Q: The target is a bacterial thioredoxin-dependent peroxiredoxin, possibly one domain of it, and the binder is a 75-residue minibinder.
Target sequence: MTERSAEVAQPPVPAAGDQAPDVALPDERGTIHRLADERGRWVVLYFYPEDDTPGCTTEACQFRDAHEEINDRGAEVWGISPDGAASHAAFRSKFNLPFTLLSDEDHSVSNRYGAWRLKNNYGREYMGIQRSTFLVDPTGRIAHVWPKVKADGHAADVLATLEAARSAYPA
Starting binder, the first current lead: QDYDFDYRRHPGLRELVEEVRALDPRFDLRRPYRSLARFFKRNRRLKRRFRRRMRRGGRQSPVFWDDFFDQFEDE

Co-folded model of the target and the binder:
Amino acid sequence: MTERSAEVAQPPVPAAGDQAPDVALPDERGTIHRLADERGRWVVLYFYPEDDTPGCTTEACQFRDAHEEINDRGAEVWGISPDGAASHAAFRSKFNLPFTLLSDEDHSVSNRYGAWRLKNNYGREYMGIQRSTFLVDPTGRIAHVWPKVKADGHAADVLATLEAARSAYPA
Amino acid sequence: QDYDFDYRRHPGLRELVEEVRALDPRFDLRRPYRSLARFFKRNRRLKRRFRRRMRRGGRQSPVFWDDFFDQFEDE
């Protein structure tokens, strides 16, 4: 018996409550950042398509502007894109970004988070990074998922959600 | 939007803004992102044609244009 045929499956997006998929990726200096080393802290993991695009710049600059408040609430911000170290270094310098940018050149981490997806533009299909964000709690579990993000206003939404999640988190 | 992107730093965006300004006398250069958003919302067929052309044009990467135009998608 054939249940389904010909449909292209989308990669699953991890849900709130799941253990966050592992991250071990280099920053612009080659230093490997490991999500497993961040226990005891909150981590905002956000996936974006490419350095220095209009949407990605808006998102990064709004995270920059909220960064101190996010840090004050015990959270780190990690931006993840397929760009290499030189691109990230230039992007950080150009917009004075104070948080970590990590290179996922082969899309492996993005794929584990369901962010490397088949997209459709008026019938034309292509693989690309779906702008998305994951709030990871101090035990390494996902506290909140933004599976499809619109850049403008997102950092403020993350900050508000972080505050609410912290208030509900056992002391 | 609180942070308008500086289109002048991207040759392809400069060209796009110049073309849209020629078509839309209400374009506000002080708020170029908002002006583009309003124009594309009213002109979906033109948005698709611009997207295809810009992606082919080589001024910016196809990913750049996909990210840019996806910000104006109607749900």
């Amino acid at each position: 018996m054939t249940e389904r045929s010909a449909e292209v499956a989308q990669p699953p997006v991890p849900a709130a409550g799941d253990q966050a998929p592992d991250v071990a990726l280099p920053d612009e200096r080659g230093t490997i950042h490991r999500l497993a080393d961040e226990r005891g802290r909150w981590v905002v993991l956000y996936f974006y398509p490419e350095d220095d695009t209009p949407g990605c710049t808006t998102e990064a600059c709004q995270f920059r502007d909220a960064h101190e408040e996010i840090n004050d609430r015990g959270a780190e911000v990690w931006g993840i894109s397929p760009d290499g170290a030189a691109s990230h270094a230039a992007f950080r310098s150009k917009f004075n970004l104070p948080f970590t940018l990590l290179s996922d050149e082969d899309h492996s981490v993005s794929n584990r988070y369901g962010a490397w997806r088949l997209k459709n533009n008026y019938g034309r299909e292509y693989m690309g990074i779906q702008r998305s964000t994951f709030l990871v709690d101090p035990t390494g579990r996902i506290a909140h998922v933004w599976p499809k993000v619109k850049a403008d206003g997102h950092a403020a939404d993350v900050l508000a959600t972080l505050e609410a999640a912290r208030s509900a988190y056992p002391a | 939007q609180d942070y308008d992107f500086d289109y002048r730093r991207h040759p392809g965006l400069r060209e796009l803004v110049e073309e849209v300004r020629a078509l839309d006398p209400r374009f506000d250069l002080r708020r170029p992102y908002r002006s583009l958003a309003r124009f594309f919302k009213r002109n979906r067929r033109l948005k698709r044609r611009f997207r295809r052309r810009m992606r082919r044009g080589g001024r910016q990467s196809p990913v750049f244009w996909d990210d840019f135009f996806d910000q104006f998608e109607d749900e």
Every structure and every binding effect discussed here is computed, not measured. Take the variant F64->M/D66->L/D67->T, all on binder helix 4. What do the old residues do, and how does it fare?

A: F64 packs against the target's T53 and P54, and D66 only grazes Y126. D67 does much more: its side chain hydrogen-bonds to T53 and to the backbone of G55 and C56, and it forms a salt bridge with R131. The variant is predicted to be severely damaging, so the current lead stays. The model no longer places the binder with confidence, so no new contacts can be read. A likely factor is that threonine has no charge to offer R131, but the three changes can't be separated.

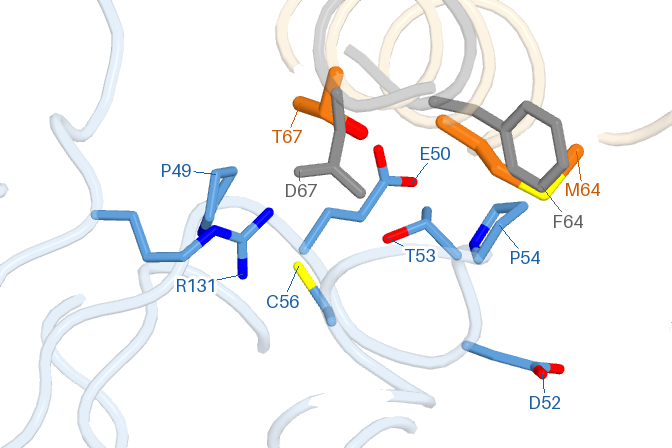
Close-up of F64->M/D67->T, with old side chains gray, new ones orange and target residues blue, including T53, P54, C56 and R131. Here and below, any dashes link polar atoms that lie close in one sampled model; only those that persist from model to model count as bonds in the text.

Q: What if D67 keeps its charge but gets longer, in D67->E/E75->K? E75 is in the end loop.

A: D67 has the same contacts as before, while E75 has no steady one. Predicted affinity falls, and the changes are dropped. Again no reliable placement emerges. Glutamate keeps the negative charge, so charge alone may not be enough at 67; the extra length may fit poorly. E75->K came along, however, and could share the blame.

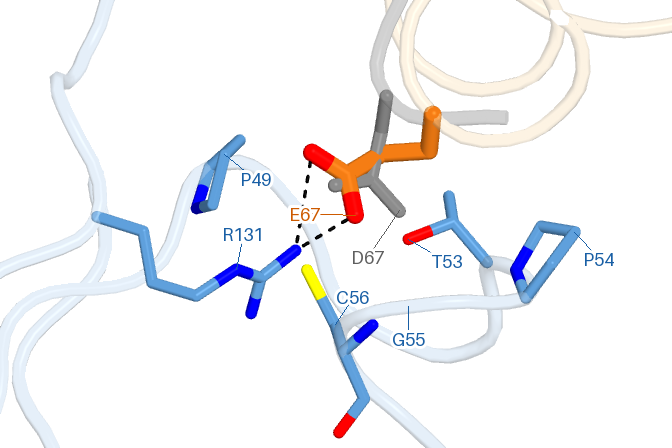
Close-up of D67->E beside the target's T53, P54, G55, C56 and R131.

Q: Next is R55->I/D70->E, on helices 3 and 4. What do those positions touch?

A: R55 has no lasting contact, and D70 brushes the target's K119. The variant is predicted to improve binding and becomes the current lead, carrying both changes. I55 now lightly touches N121 and R124, E70 forms a salt bridge with K119, and the binder's Q71 packs on P54. Glutamate's longer side chain probably helps it reach the lysine, though the gain belongs to the pair.

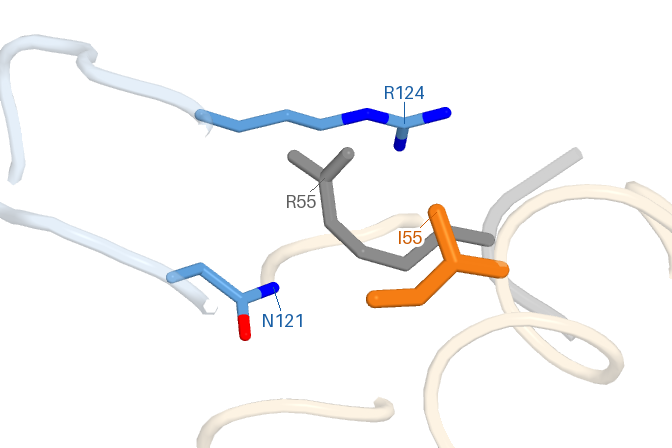
Close-up of R55->I near the target's N121 and R124.

Q: Now H10->N/Q71->E. H10 is in the N-terminal loop and Q71 on helix 4.

A: H10 grazes the target's D52, and Q71 packs on P54 and G55. This variant ranks lower, so neither change is kept. N10 loses its slight contact. E71 turns to A151 instead, packing there and hydrogen-bonding to its backbone, while E73 gains a backbone hydrogen bond to K150. R9 lets go of K94. The new contacts evidently don't make up for the old ones in the prediction, but which change matters more is unclear.

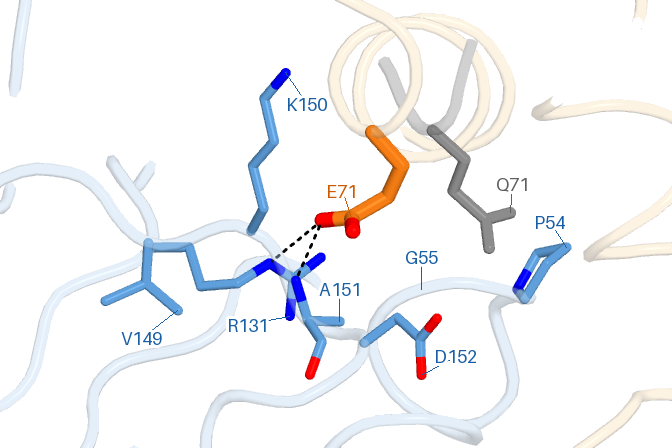
Close-up of Q71->E with the target's P54, G55, K150 and A151.

Q: Two aromatic residues in the N-terminal loop change in Y3->M/F5->W. Are they doing anything?

A: In the current lead's model, neither has a steady contact with the target. The double change is computed to be favorable, and both residues carry forward in a new current lead. M3 packs on T58 and D152; W5 packs on P54 and T57 and hydrogen-bonds to T58. On helix 3, R52 now packs on Y122, and I55 reaches N121 and R124. Tryptophan offers a broad aromatic surface plus a polar group, which may suit this mixed patch, but the pair shares the credit.

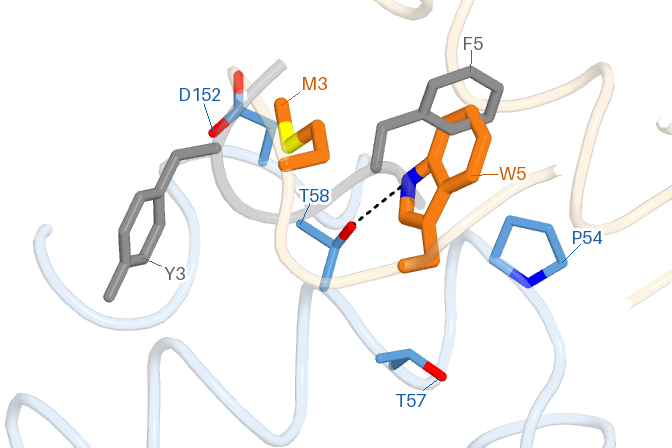
Close-up of Y3->M/F5->W against the target's P54, T57, T58 and D152.

Q: What about trimming side chains and flipping a charge, with M3->A/D67->A/E73->K?

A: M3 packs on T58 and D152. D67 holds its network of T53, G55, C56 and R131, and E73, in the loop after helix 4, brushes K150. The variant is predicted to be severely damaging and is set aside. With no trustworthy placement, its contacts can't be described. Alanine can neither hydrogen-bond through its side chain nor pair with R131, a plausible cause, though M3->A and E73->K may also contribute.

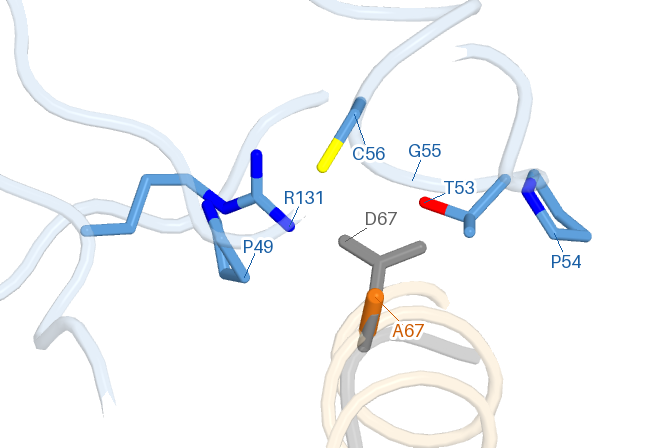
Close-up of D67->A beside the target's T53, G55, C56 and R131.

Q: Does more aromatic surface help in R52->W/P62->W?

A: R52, on helix 3, packs on the target's Y122, and P62, at the start of helix 4, packs on Y126. Predicted affinity falls, and the current lead is unchanged. W52 still packs on Y122, but W62 shifts to N121. Away from the changes, D4 loses its salt bridge with R64 and W5 its hydrogen bond to T58. Two bulky side chains may disturb the fit, but the contacts don't say which is responsible.

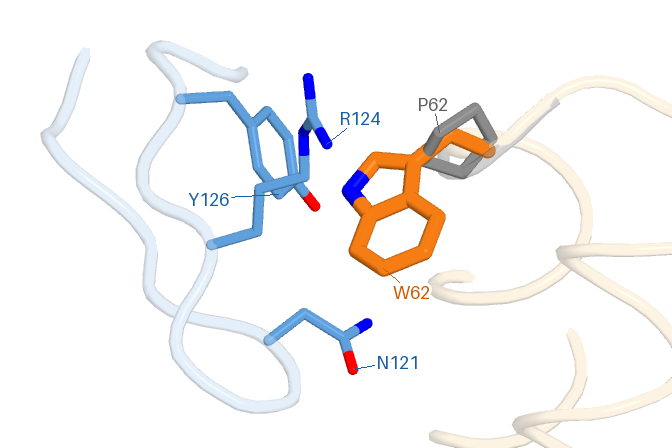
Close-up of P62->W near the target's N121, R124 and Y126.

Q: A single change now, V63->D on helix 4. What does the valine touch?

A: It packs on the target's P49 and E50. The aspartate is predicted to be strongly damaging, and V63 stays. This happens even though D63 forms a salt bridge with K119 and packs on Y126, and H10, R56 and P62 gain contacts too. Against that, W5 and D66 each lose a hydrogen bond, and D67 no longer packs on T53. The likely problem is a charge replacing a nonpolar side chain beside a proline and an acidic residue.

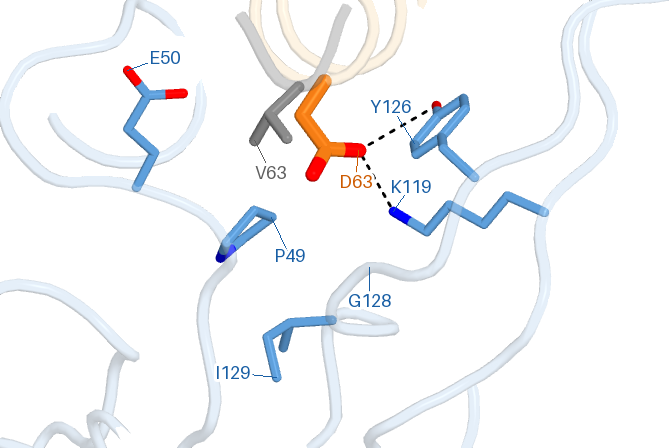
Close-up of V63->D with the target's P49, E50, K119 and Y126.

Q: And S61->Y/D67->L? S61 is in the loop just before helix 4.

A: S61 lightly touches E50, and D67 makes its usual polar contacts with T53, G55, C56 and R131. This variant ranks far lower, and the current lead holds. Its modelled placement is too uncertain to interpret. Leucine is close to aspartate in size but can't hydrogen-bond or carry charge, a probable reason, with the caveat that S61->Y is present too.

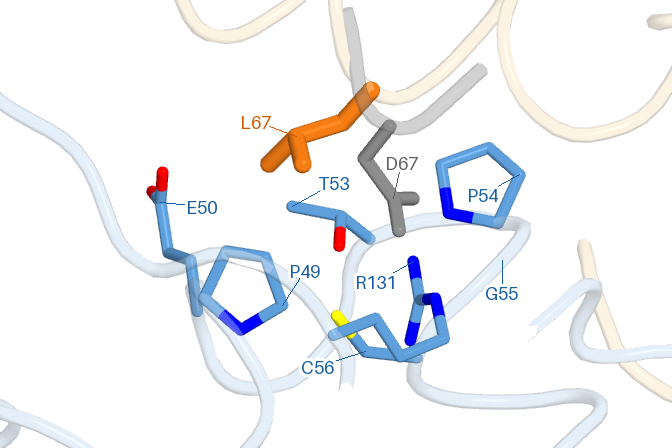
Close-up of D67->L beside the target's E50, T53, G55, C56 and R131.

Q: R9 sits in the N-terminal loop and F68 on helix 4. How does R9->Y/F68->M do?

A: R9 packs on the target's K94 despite their like charges, and F68 packs on P54. The pair is predicted to impair binding and isn't adopted. Y9 has no steady contact, while M68 still packs on P54. Q71 gains a hydrogen bond to the backbone of A151, but M3 leaves D152, W5 loses its bond to T58 and R52 leaves Y122. These scattered losses fit the result without assigning it to either change.

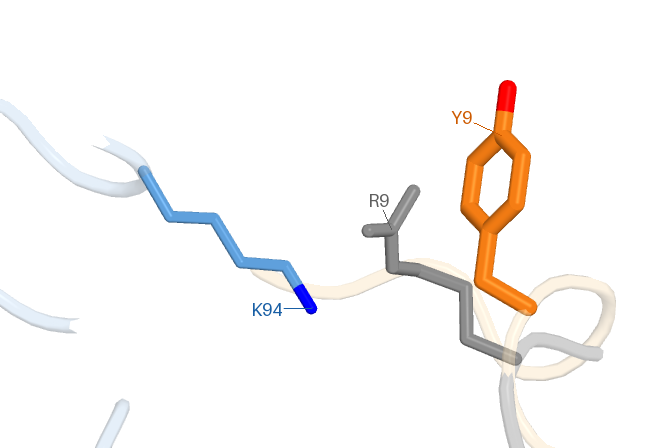
Close-up of R9->Y near the target's K94.

Q: What of the neighboring arginines on helix 3, in R51->S/R52->W?

A: Both pack on the target's Y122. Predicted affinity drops, and both arginines remain. S51 still packs there, W52 only skims it, and I55 loses its backbone hydrogen bond to R124. Tryptophan's aromatic character evidently doesn't secure contact with this tyrosine, but the two changes can't be told apart.

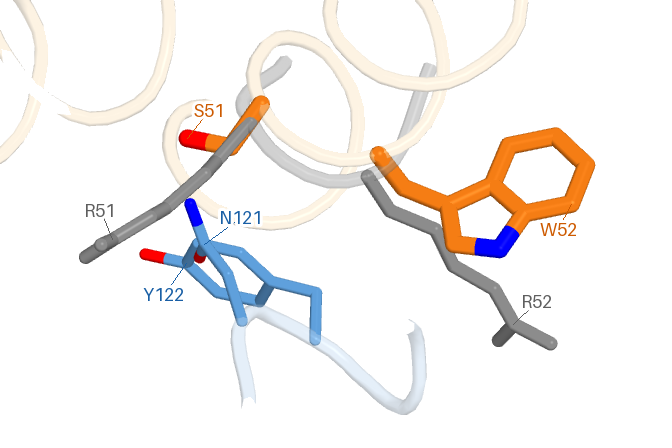
Close-up of R51->S/R52->W around the target's N121 and Y122.

Q: Three changes at once: H10->R/R56->N/F64->L. What is at stake?

A: H10 brushes D52, the side chain of R56 hydrogen-bonds to the backbone of Y122, and F64 packs on T53 and P54. The variant is computed to be strongly unfavorable, so none of it carries over. R10 does gain a salt bridge with D52, and N56 keeps the bond to Y122. L64, though, touches only T53, and M3 loses T58 and D152. Leucine's smaller, non-aromatic side chain may cover the proline less well, but that is only one candidate among three changes.

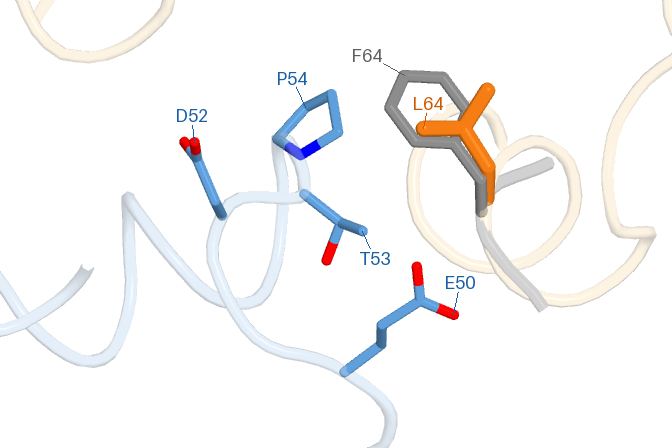
Close-up of F64->L near the target's D52, T53 and P54.

Q: D4->Y, alone, puts an aromatic in the N-terminal loop. What does it replace?

A: D4 packs on C61 and pairs with R64, but its negative charge also lies near the target's D65. The tyrosine is predicted to be advantageous, and it enters the current lead. Y4 packs on T58, C61 and Q62 and hydrogen-bonds to D65, although W5 gives up its bond to T58. The likely gain is a larger contact surface without the like-charge clash, and here the credit goes to one change.

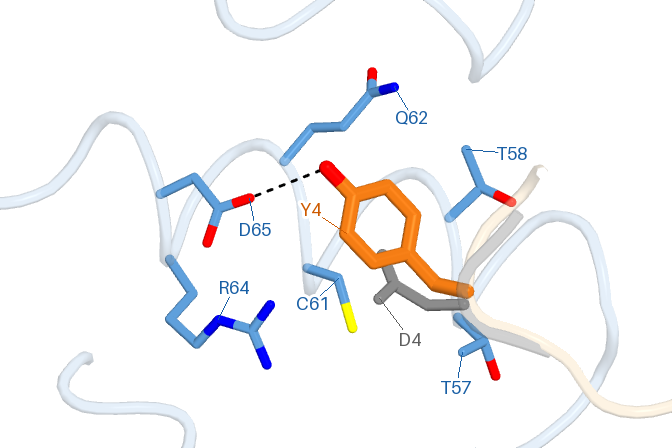
Close-up of D4->Y with the target's T58, C61, Q62, R64 and D65.

Q: M3->L/D66->N looks subtle. Is it?

A: M3 packs on T58 and D152 and has a backbone hydrogen bond to T58; D66, on helix 4, hydrogen-bonds to N121 and Y126. The variant ranks lower, and the current lead stays. L3 has no steady contact, and N66 keeps only the bond to N121. Both sites lose something, so the cause can't be narrowed down.

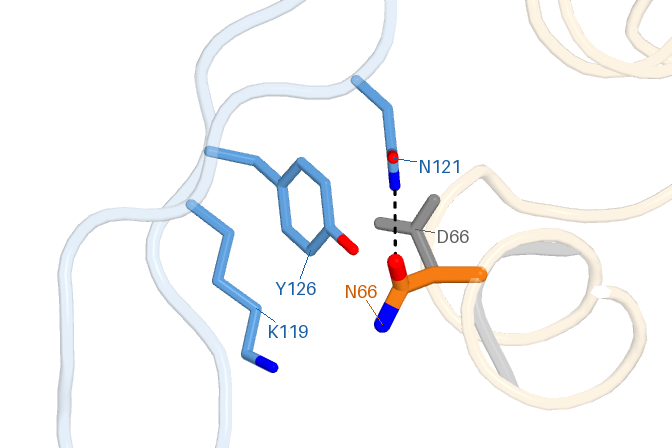
Close-up of D66->N near the target's K119, N121 and Y126.

Q: Then R9->E/E19->Q/I55->T, across the N-terminal loop and helices 1 and 3?

A: R9 lies on K94 with a like charge, E19 touches nothing steadily, and I55 packs on N121 and R124 with a backbone hydrogen bond to R124. Predicted affinity rises, and all three changes are kept. E9 forms a salt bridge with K94, though it sits near the acidic D52. T55 hydrogen-bonds to N121, and Q1 now contacts T58 and D152, while R56 loses its bond to Y122. Reversing the charge facing K94 is a plausible benefit, not an isolated one.

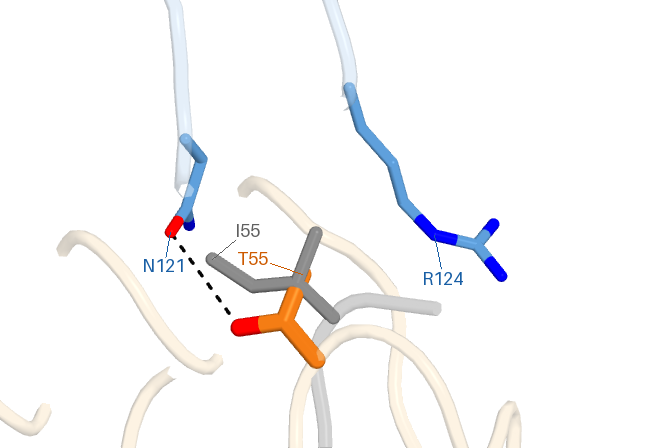
Close-up of I55->T near the target's N121 and R124.

Q: So which design is best overall?

A: That last variant, which is predicted to rank far above the start. It combines Y3->M, D4->Y, F5->W, R9->E, E19->Q, R55->T and D70->E.
Final binder: QDMYWDYREHPGLRELVEQVRALDPRFDLRRPYRSLARFFKRNRRLKRRFRRRMTRGGRQSPVFWDDFFEQFEDE

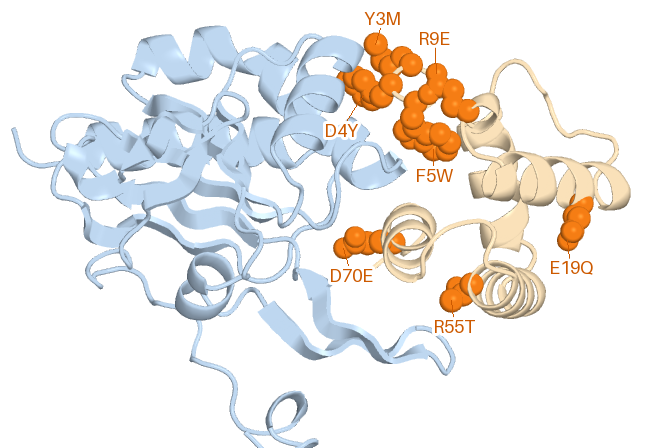
The whole final complex, with the target pale blue, the binder pale orange and the side chains that differ from the start as orange spheres.

Q: What does this target want from a binder?

A: The predictions favor an acidic anchor on helix 4: aspartate at 67, facing T53, G55, C56 and R131. Threonine, glutamate, alanine and leucine there all belong to losing variants, though never alone. Around it, they favor a nonpolar residue at 63, where aspartate fails by itself, and phenylalanine at 64 and 68, where the smaller replacements lose only in company. D66 and Q71 also look worth keeping, with the same doubt.

In the N-terminal loop, tyrosine at 4 has the clearest support. Methionine at 3 and tryptophan at 5 gain as a pair, and alanine or leucine at 3 appears only in losing variants. Acidic residues at 9 and 70 suit the basic K94 and the K119/R131 area, again as parts of joint changes. On helix 3, the arginines at 51 and 52 are best left facing Y122, and a small polar threonine at 55 suits N121. What to avoid is a charge in the nonpolar contacts, like charges face to face, and extra bulk added on the assumption that more aromatic surface always helps.